# Fitting an antibody to a UTRA domain

A surface that mixes oily and charged groups poses an awkward problem: a binder has to cover the hydrophobic parts without burying charges that lack a partner. This site on a UTRA domain-containing protein from Sphingomonadales was such a surface, with valine, methionine and proline lying among aspartates and arginines. All structures and binding outcomes here were computed, not measured.

The target: MVYAVAGAMPLPRKVAEQTDADATADWILLRGVRRREGDALPIAATDAYFHASLADAVARFDLGANTLFGQLEQLAGISVGRVTQDIQAIAAGADIADVLGIPRRAPVLRILRCYWDGAGRIFEISVSHHPGDRFAYSMHIDLDG

The starting antibody Fv: VH: QVQLVQSGAEVKKPGASVKVSCKASGYTLTEYPMSWVRQAPGQGLEWMGVIYSNGITKYAQKLQGRVTMTTDTSTSTAYMELRSLRSDDTAVYYCARIERMALDVWGQGTTVTVSS VL: DIQMTQSPSSLSASVGDRVTITCRASEDDDRYVSWYQQKPGKAPKLLIYAEDFLQTGVPSRFSGSGSGTDFTLTISSLQPEDFATYYCQQNSLGLTFGQGTKLEIK

The predicted pose of the binder on its target:
Amino acid sequence: MVYAVAGAMPLPRKVAEQTDADATADWILLRGVRRREGDALPIAATDAYFHASLADAVARFDLGANTLFGQLEQLAGISVGRVTQDIQAIAAGADIADVLGIPRRAPVLRILRCYWDGAGRIFEISVSHHPGDRFAYSMHIDLDG
Amino acid sequence: QVQLVQSGAEVKKPGASVKVSCKASGYTLTEYPMSWVRQAPGQGLEWMGVIYSNGITKYAQKLQGRVTMTTDTSTSTAYMELRSLRSDDTAVYYCARIERMALDVWGQGTTVTVSS
Amino acid sequence: DIQMTQSPSSLSASVGDRVTITCRASEDDDRYVSWYQQKPGKAPKLLIYAEDFLQTGVPSRFSGSGSGTDFTLTISSLQPEDFATYYCQQNSLGLTFGQGTKLEIK
Repeated sequence: MVYAVAGAMPLPRKVAEQTDADATADWILLRGVRRREGDALPIAATDAYFHASLADAVARFDLGANTLFGQLEQLAGISVGRVTQDIQAIAAGADIADVLGIPRRAPVLRILRCYWDGAGRIFEISVSHHPGDRFAYSMHIDLDG
Repeated sequence: QVQLVQSGAEVKKPGASVKVSCKASGYTLTEYPMSWVRQAPGQGLEWMGVIYSNGITKYAQKLQGRVTMTTDTSTSTAYMELRSLRSDDTAVYYCARIERMALDVWGQGTTVTVSS
Repeated sequence: DIQMTQSPSSLSASVGDRVTITCRASEDDDRYVSWYQQKPGKAPKLLIYAEDFLQTGVPSRFSGSGSGTDFTLTISSLQPEDFATYYCQQNSLGLTFGQGTKLEIK
């Protein structure tokens, strides 16, 4: 997975409306497409927005690493306090279909993640699109402590 | 102070290729994506593709297989090559920098005429 | 491959008029919408980015608005130098221009 740096910008209005993020702030957008090794077809298209106060850390990211948010503890001293996920099944619009190499209206899993620091401030928002026929979301919940 | 200066007009025959250059000044070329847009006579703007700072490209589906976009960081120059030219490729070709997901700085345009 | 549909395709108005140009996306995707002015023989010029942010150096009579699938460019008091063709553009996972609106000044 290799992310392209798109620069600093406000959040898309739809994303800002779906989150409690500061819509007036600038965010640094990194845009990536994930493929399995040796596979021409993408399994994910991801937009990752980092609060502009993290610009120095974002400039030092290893863009080929498994996670971007995981690097922030070393690069910016951020302690991740909470991650939320909104998971939605959608029909692929034309842009999503083109990027993922799937037909328009094909099933897509849209995952919106918000990352809060220890002070309760959102420092990263990501929007990922996954082709429904080549991706499954799995989670594990332990029911006792 | 940010400027994009493109190479001069070209006249080509069908089947040939054209390579348009776009020299950036006032910023570091690889810090922003570069898009290419063309405009046929009397027509609207048509997006051709983008090259991102890490060299990843995305091309308009209509042009896939015929277009190549590259950069040369040592000369601060972006290139767009269109192959297998047809008469309907006659257009003004623009390079434009992407900032804040908009095309904030445009080159002056390069006229490419394809005729027999 | 996404279509941005502009209306009207052409428009005549007088100096001082309020002018509104609309742009409709075919789907409600996560997107950025920007607006451009192009005068004959010149490269396009960015007016508005991210729906409603005014680009530096653009006169304040220009404004943008919109959400979802419907977006507008407004010129509050038309000036003679505003004769041009106007384009909307969306940037989501791809880039698409509207077909353009030619504004003629009476």

The prefixes H: and L: mark the antibody's heavy and light chains, and unprefixed residues belong to the target. Numbering is sequential along each chain. Each mutant was made from, and compared with, the best design so far, called the reference.

## H:Asn54Ile, L:Ala50Glu, L:Glu51Asp and L:Phe53Trp

These mutations rendered the antibody far less sticky in the prediction. In the reference, H:Asn54 in CDR-H2 hydrogen-bonded to the Tyr3 backbone. In CDR-L2, L:Phe53 rested on Pro10, L:Ala50 grazed it, and L:Glu51 just reached Arg13. The mutant could not be placed reliably, so the missing amide and a new charge near Pro10 were only suspects.

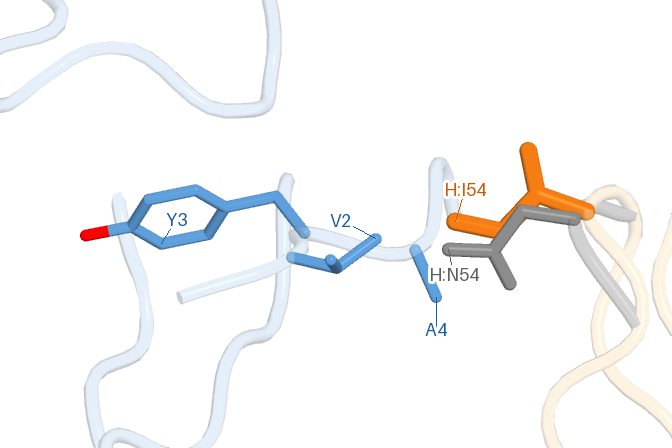
H:Asn54Ile laid onto the reference pose, with the old side chain gray, the new one orange, and target Val2, Tyr3 and Ala4 blue. Throughout, dashed lines are the polar contacts of just the one model drawn; the discussion ignores those that don't recur across predictions.

## H:Arg100Lys, L:Asp30Thr, L:Phe53Thr and L:Ser92Arg

With these in place, predicted binding was far weaker than for the reference. H:Arg100 had formed a salt bridge with Asp26, as had L:Asp30 with Arg110, while L:Phe53 covered Pro10 and L:Ser92 hydrogen-bonded to Arg31 and Asp95. With so much disturbed and no trustworthy new structure, no single mutation could be blamed.

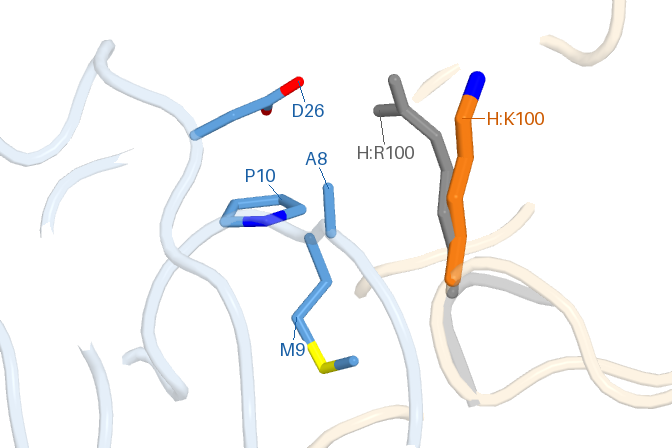
H:Arg100Lys laid onto the reference pose near Met9 and Asp26.

## H:Lys58Gly

This mutant's modelled interaction kept about the strength of the reference, which was retained. The salt bridge from CDR-H2 to Asp98 vanished, while another appeared between L:Glu51 and Arg13. Either the original bridge was worth little or changes elsewhere compensated.

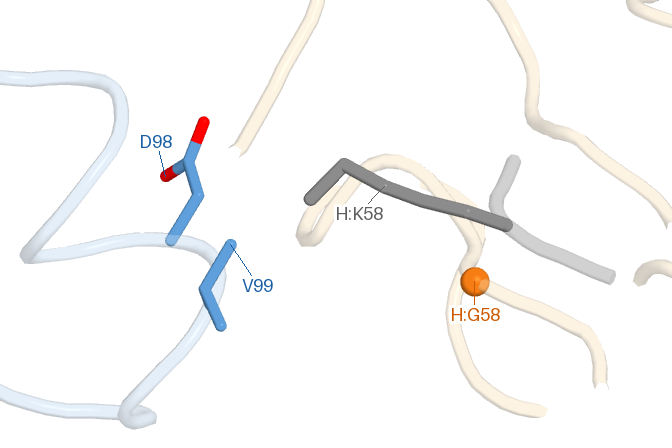
H:Lys58Gly beside Asp98 and Val99.

## L:Gly94Phe

The modelled complex suggested that L:Gly94Phe tightened binding, and the mutant became the reference. Glycine at this CDR-L3 position had scarcely reached Asp95, whereas the ring lay against both Asp95 and Asp98. Covering that helix apparently outweighed the loss of the H:Lys58 and H:Arg100 salt bridges and the approach of L:Asp29 to the similarly charged Asp95.

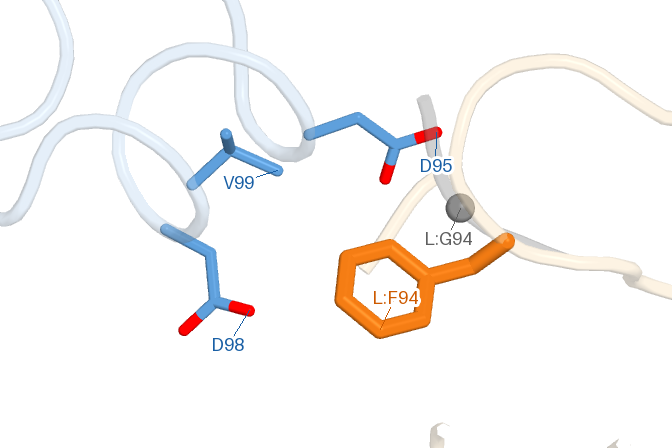
L:Gly94Phe with Asp95, Asp98 and Val99.

## H:Tyr32Phe, L:Glu51Leu, L:Leu93Glu and L:Phe94Pro

Bearing these substitutions, the antibody was predicted to bind far less strongly. H:Tyr32 had touched Ala6 and L:Glu51 had skimmed Arg13, while L:Leu93 and L:Phe94 together covered Asp95, Ile96, Asp98 and Val99. Removing the ring and bringing glutamate to an acidic helix plausibly hurt, but no dependable pose emerged to confirm it.

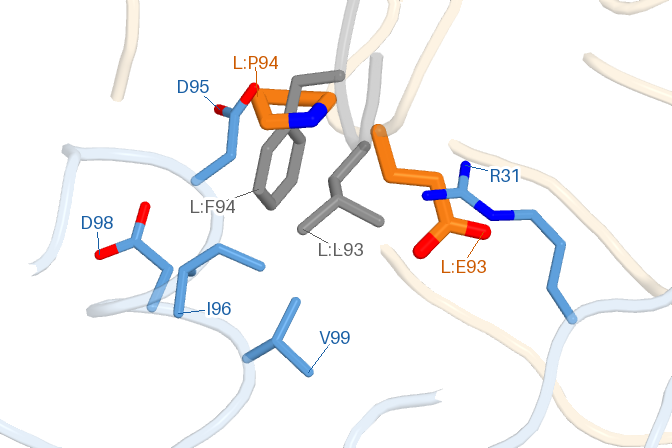
L:Leu93Glu and L:Phe94Pro with Arg31, Asp95, Ile96, Asp98 and Val99.

## L:Asp28Trp

In the model, L:Asp28Trp made the antibody less sticky. The CDR-L1 aspartate had only brushed Lys14; tryptophan settled against it, while L:Leu93 lost contact with Arg31. The added bulk may not have repaid that loss or the removal of a negative charge near the lysine.

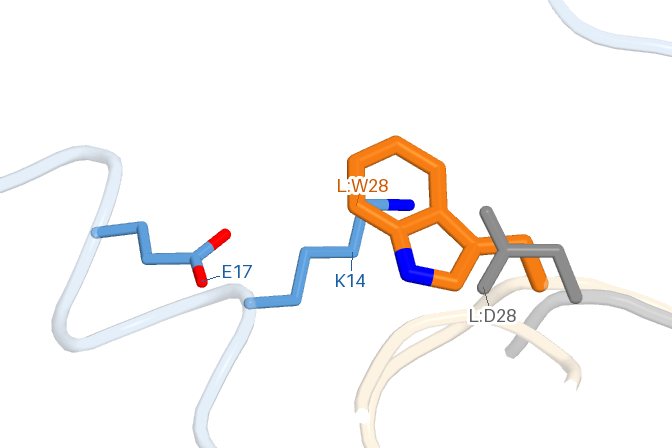
L:Asp28Trp near Lys14 and Glu17.

## H:Tyr32Ser, L:Glu51Asp, L:Asp52Ser and L:Leu93Ser

With these mutations, computed binding was about the same, and the reference stayed. Contacts from H:Tyr32 to Ala6 and from the CDR-L2 acids to Arg13 disappeared, and L:Ser93 traded leucine's packing for hydrogen bonds to Asp95. The antibody also shifted, losing the Arg110 salt bridge but gaining contacts with Val2, Ala6 and Pro12, which perhaps balanced the losses.

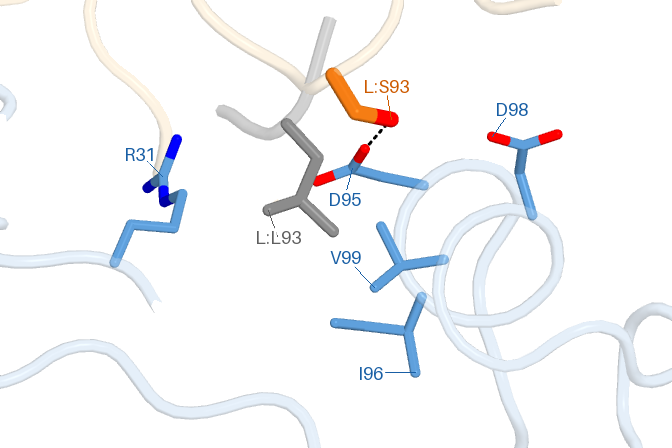
L:Leu93Ser with Arg31, Asp95, Ile96 and Val99.

## H:Ser53Gly, H:Met101Trp, L:Arg31Phe and L:Ser92Tyr

This mutant's predicted interaction gained strength over the reference, and all four mutations were carried forward. H:Gly53 made a backbone-to-backbone hydrogen bond with Val5, where serine had made no lasting contact. In CDR-H3, H:Trp101 kept methionine's contacts with Met9 and Leu29, gave up Val5, and reached Pro10 and Tyr49. L:Tyr92 leaned on Pro12 and hydrogen-bonded to Asp47 in place of Asp95, while L:Phe31 remained peripheral. Any of these could have contributed.

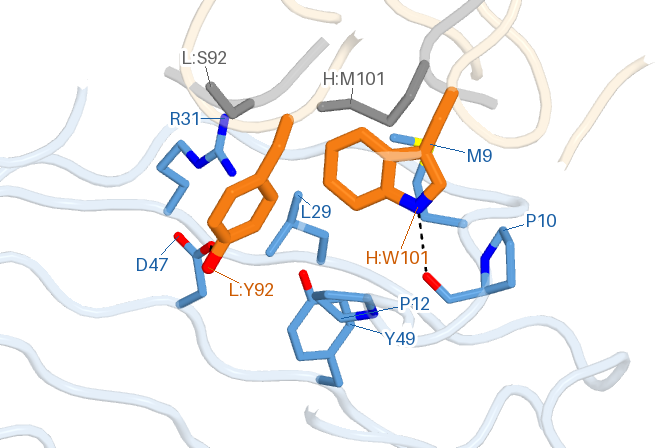
H:Met101Trp and L:Ser92Tyr with Met9, Pro10, Pro12, Leu29, Asp47 and Tyr49.

## H:Trp101Tyr

The model suggested that H:Trp101Tyr left binding essentially unchanged, so tryptophan stayed. Tyrosine held on to Met9 and Leu29 and exchanged Pro10 and Tyr49 for Val5, as CDR-H2 rearranged its contacts. Tryptophan's longer reach therefore seemed dispensable.

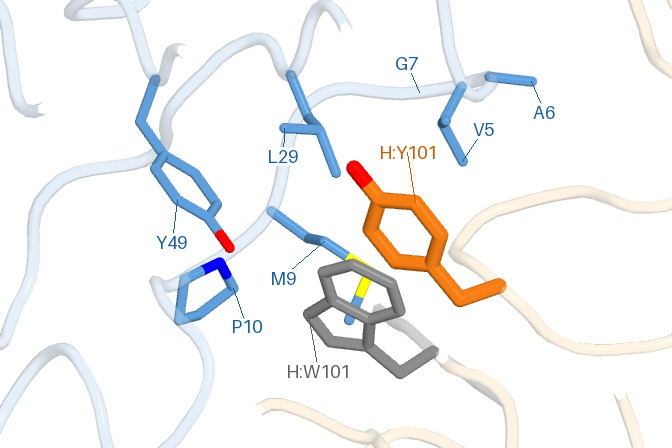
H:Trp101Tyr with Val5, Met9, Pro10, Leu29 and Tyr49.

## H:Tyr32Arg, H:Gly53Phe, H:Trp101Tyr and L:Asp29Asn

Carrying this set, the antibody was computed to bind far less strongly. H:Arg32 lost tyrosine's contact with Ala8, and H:Phe53 touched Val5 without glycine's backbone hydrogen bond. L:Asn29 removed a like charge near Asp95, but the salt bridge from L:Glu27 to Arg104 also went. Since H:Trp101Tyr alone had been neutral, the other mutations or their combination were the likelier cause.

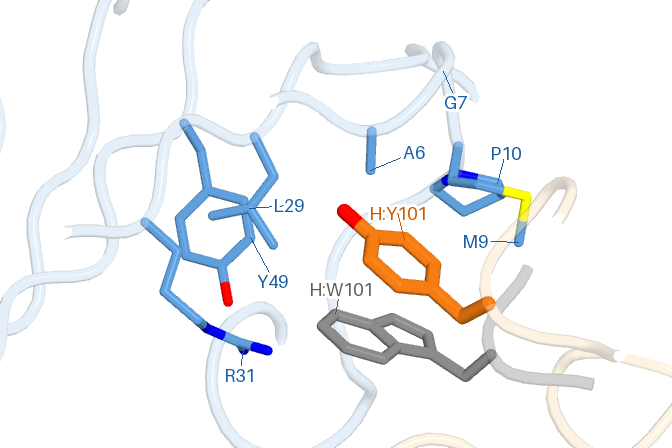
H:Trp101Tyr with Ala6, Met9, Pro10, Leu29 and Tyr49.

## H:Glu31Ser, H:Trp101Gln, L:Tyr32His and L:Glu51Asp

These mutations rendered the antibody stickier in the prediction, making this mutant the reference. In CDR-L1, L:His32 kept tyrosine's contact with Pro12 and its hydrogen bond to the Leu11 backbone. It also took up packing and backbone bonding at Pro10, which tryptophan had supplied, while H:Gln101 touched only Met9. H:Ser31 lost a backbone bond to Gly7, and L:Asp51 lost a salt bridge to Arg13. Histidine's fit was a plausible source of the gain, as were new contacts from H:Gln61 and L:Asp1 to Asp98, but nothing isolated either.

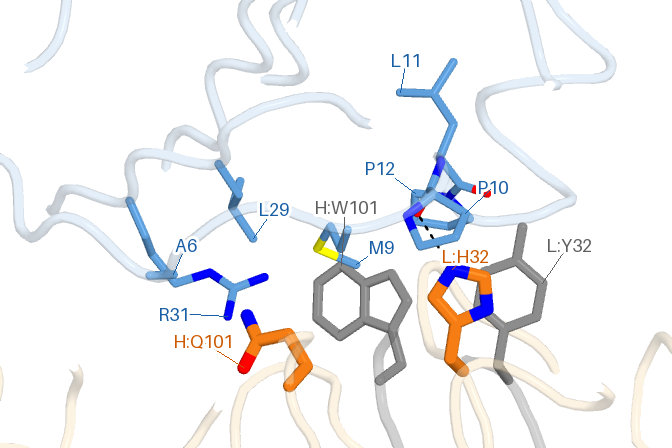
L:Tyr32His and H:Trp101Gln with Met9, Pro10, Leu11 and Pro12.

## H:Tyr52Phe, H:Lys58Phe, H:Ala102Ile and L:Phe94Gly

With these in place, modelled binding was far weaker than for the reference. H:Phe52 added Val5 to its neighbours, H:Phe58 reached Arg31 and Val33, and H:Ile102 found no steady partner. L:Gly94 kept a backbone bond to Asp95 but surrendered the ring's cover of the helix. That reversal probably mattered, given the earlier gain from L:Gly94Phe alone.

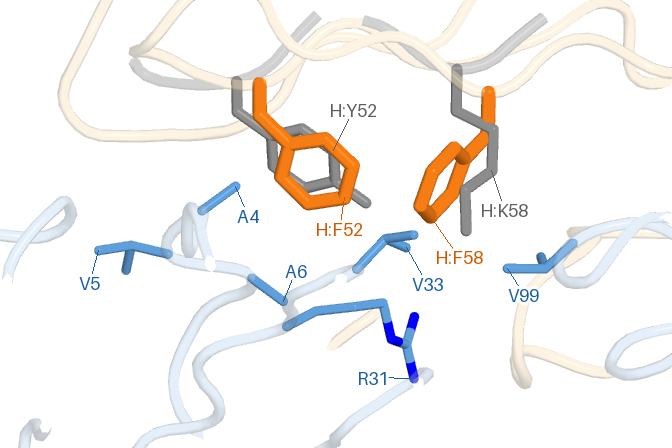
H:Tyr52Phe and H:Lys58Phe with Ala4, Val5, Ala6, Arg31 and Val33.

## H:Pro33Phe, H:Ile56Phe, L:Asp29Leu and L:Asp30Val

This mutant's predicted interaction lost much of the reference's strength. H:Pro33 had sat against Ala6, and H:Ile56 against Val2 and Ala4. L:Asp29 had been marginal, whereas L:Asp30 touched Pro12 and Val15 and paired with Arg110. Crowding by the rings or loss of that charge might have been responsible, though the mutant's placement was too uncertain to tell.

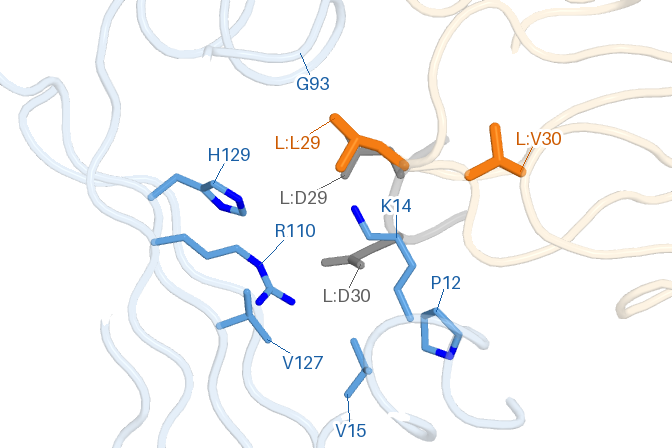
L:Asp30Val and L:Asp29Leu laid onto the reference pose near Pro12, Lys14, Val15 and Arg110.

## H:Ile56Val

The modelled complex suggested that H:Ile56Val made little difference to binding, and the reference was kept. The shorter CDR-H2 side chain still met Ala4 but no longer reached Val2, a contact that apparently contributed little.

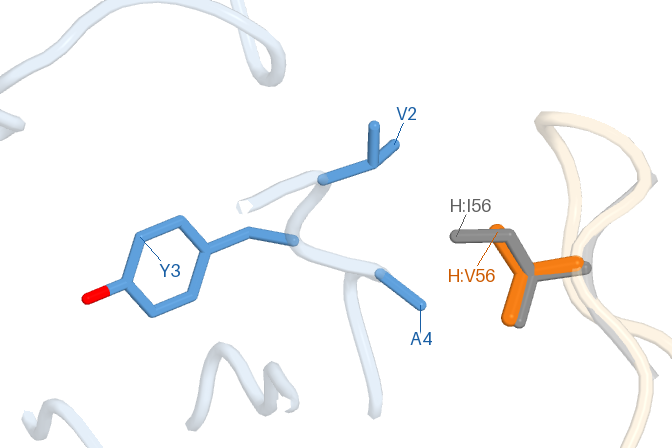
H:Ile56Val beside Val2, Tyr3 and Ala4.

## What the target wanted

The best design overall: VH: QVQLVQSGAEVKKPGASVKVSCKASGYTLTSYPMSWVRQAPGQGLEWMGVIYGNGITKYAQKLQGRVTMTTDTSTSTAYMELRSLRSDDTAVYYCARIERQALDVWGQGTTVTVSS VL: DIQMTQSPSSLSASVGDRVTITCRASEDDDFHVSWYQQKPGKAPKLLIYADDFLQTGVPSRFSGSGSGTDFTLTISSLQPEDFATYYCQQNYLFLTFGQGTKLEIK

It carried H:Glu31Ser, H:Ser53Gly, H:Met101Gln, L:Arg31Phe, L:Tyr32His, L:Glu51Asp, L:Ser92Tyr and L:Gly94Phe. Its interface was modelled with confidence, and its predicted binding was far better than at the start.

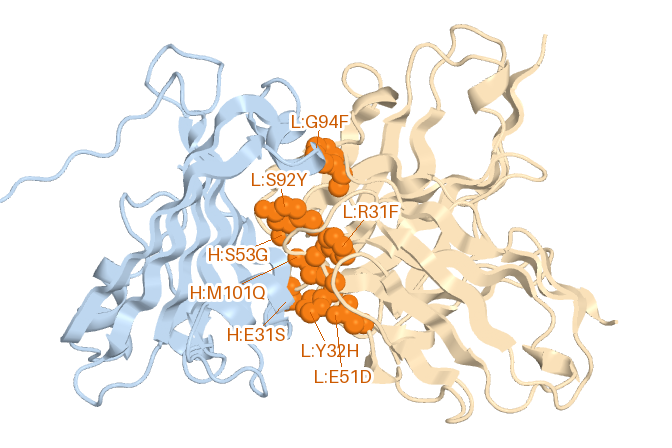
The final complex, with the target pale blue, the antibody pale orange, and side chains that differ from the start as orange spheres.

The predictions favored hydrophobic cover from CDR-L3 over the helix spanning Asp95 to Val99. L:Phe94 had the clearest support, with L:Tyr92 and L:Leu93 alongside it, although a hydrogen-bonding serine at L:93 was tolerated in one combination.

Along Val2 to Pro12, they favored designs that combined packing with hydrogen bonds to the target's backbone. These had small residues at H:33 and H:53, rings at H:52 and L:53, and polar partners in H:Asn54 and L:His32, though this evidence came from grouped mutations. H:101 accepted several side chains that reached Met9, and H:56 took isoleucine or valine.

Individual salt bridges often appeared expendable, yet both mutants that replaced L:Asp30, the partner of Arg110, fared far worse, making an acid there the cautious choice. The predictions argued directly against tryptophan at L:28 and, less directly, against glutamate at L:93, bulky rings at H:33, H:53 or H:56, and giving up the phenylalanine at L:94.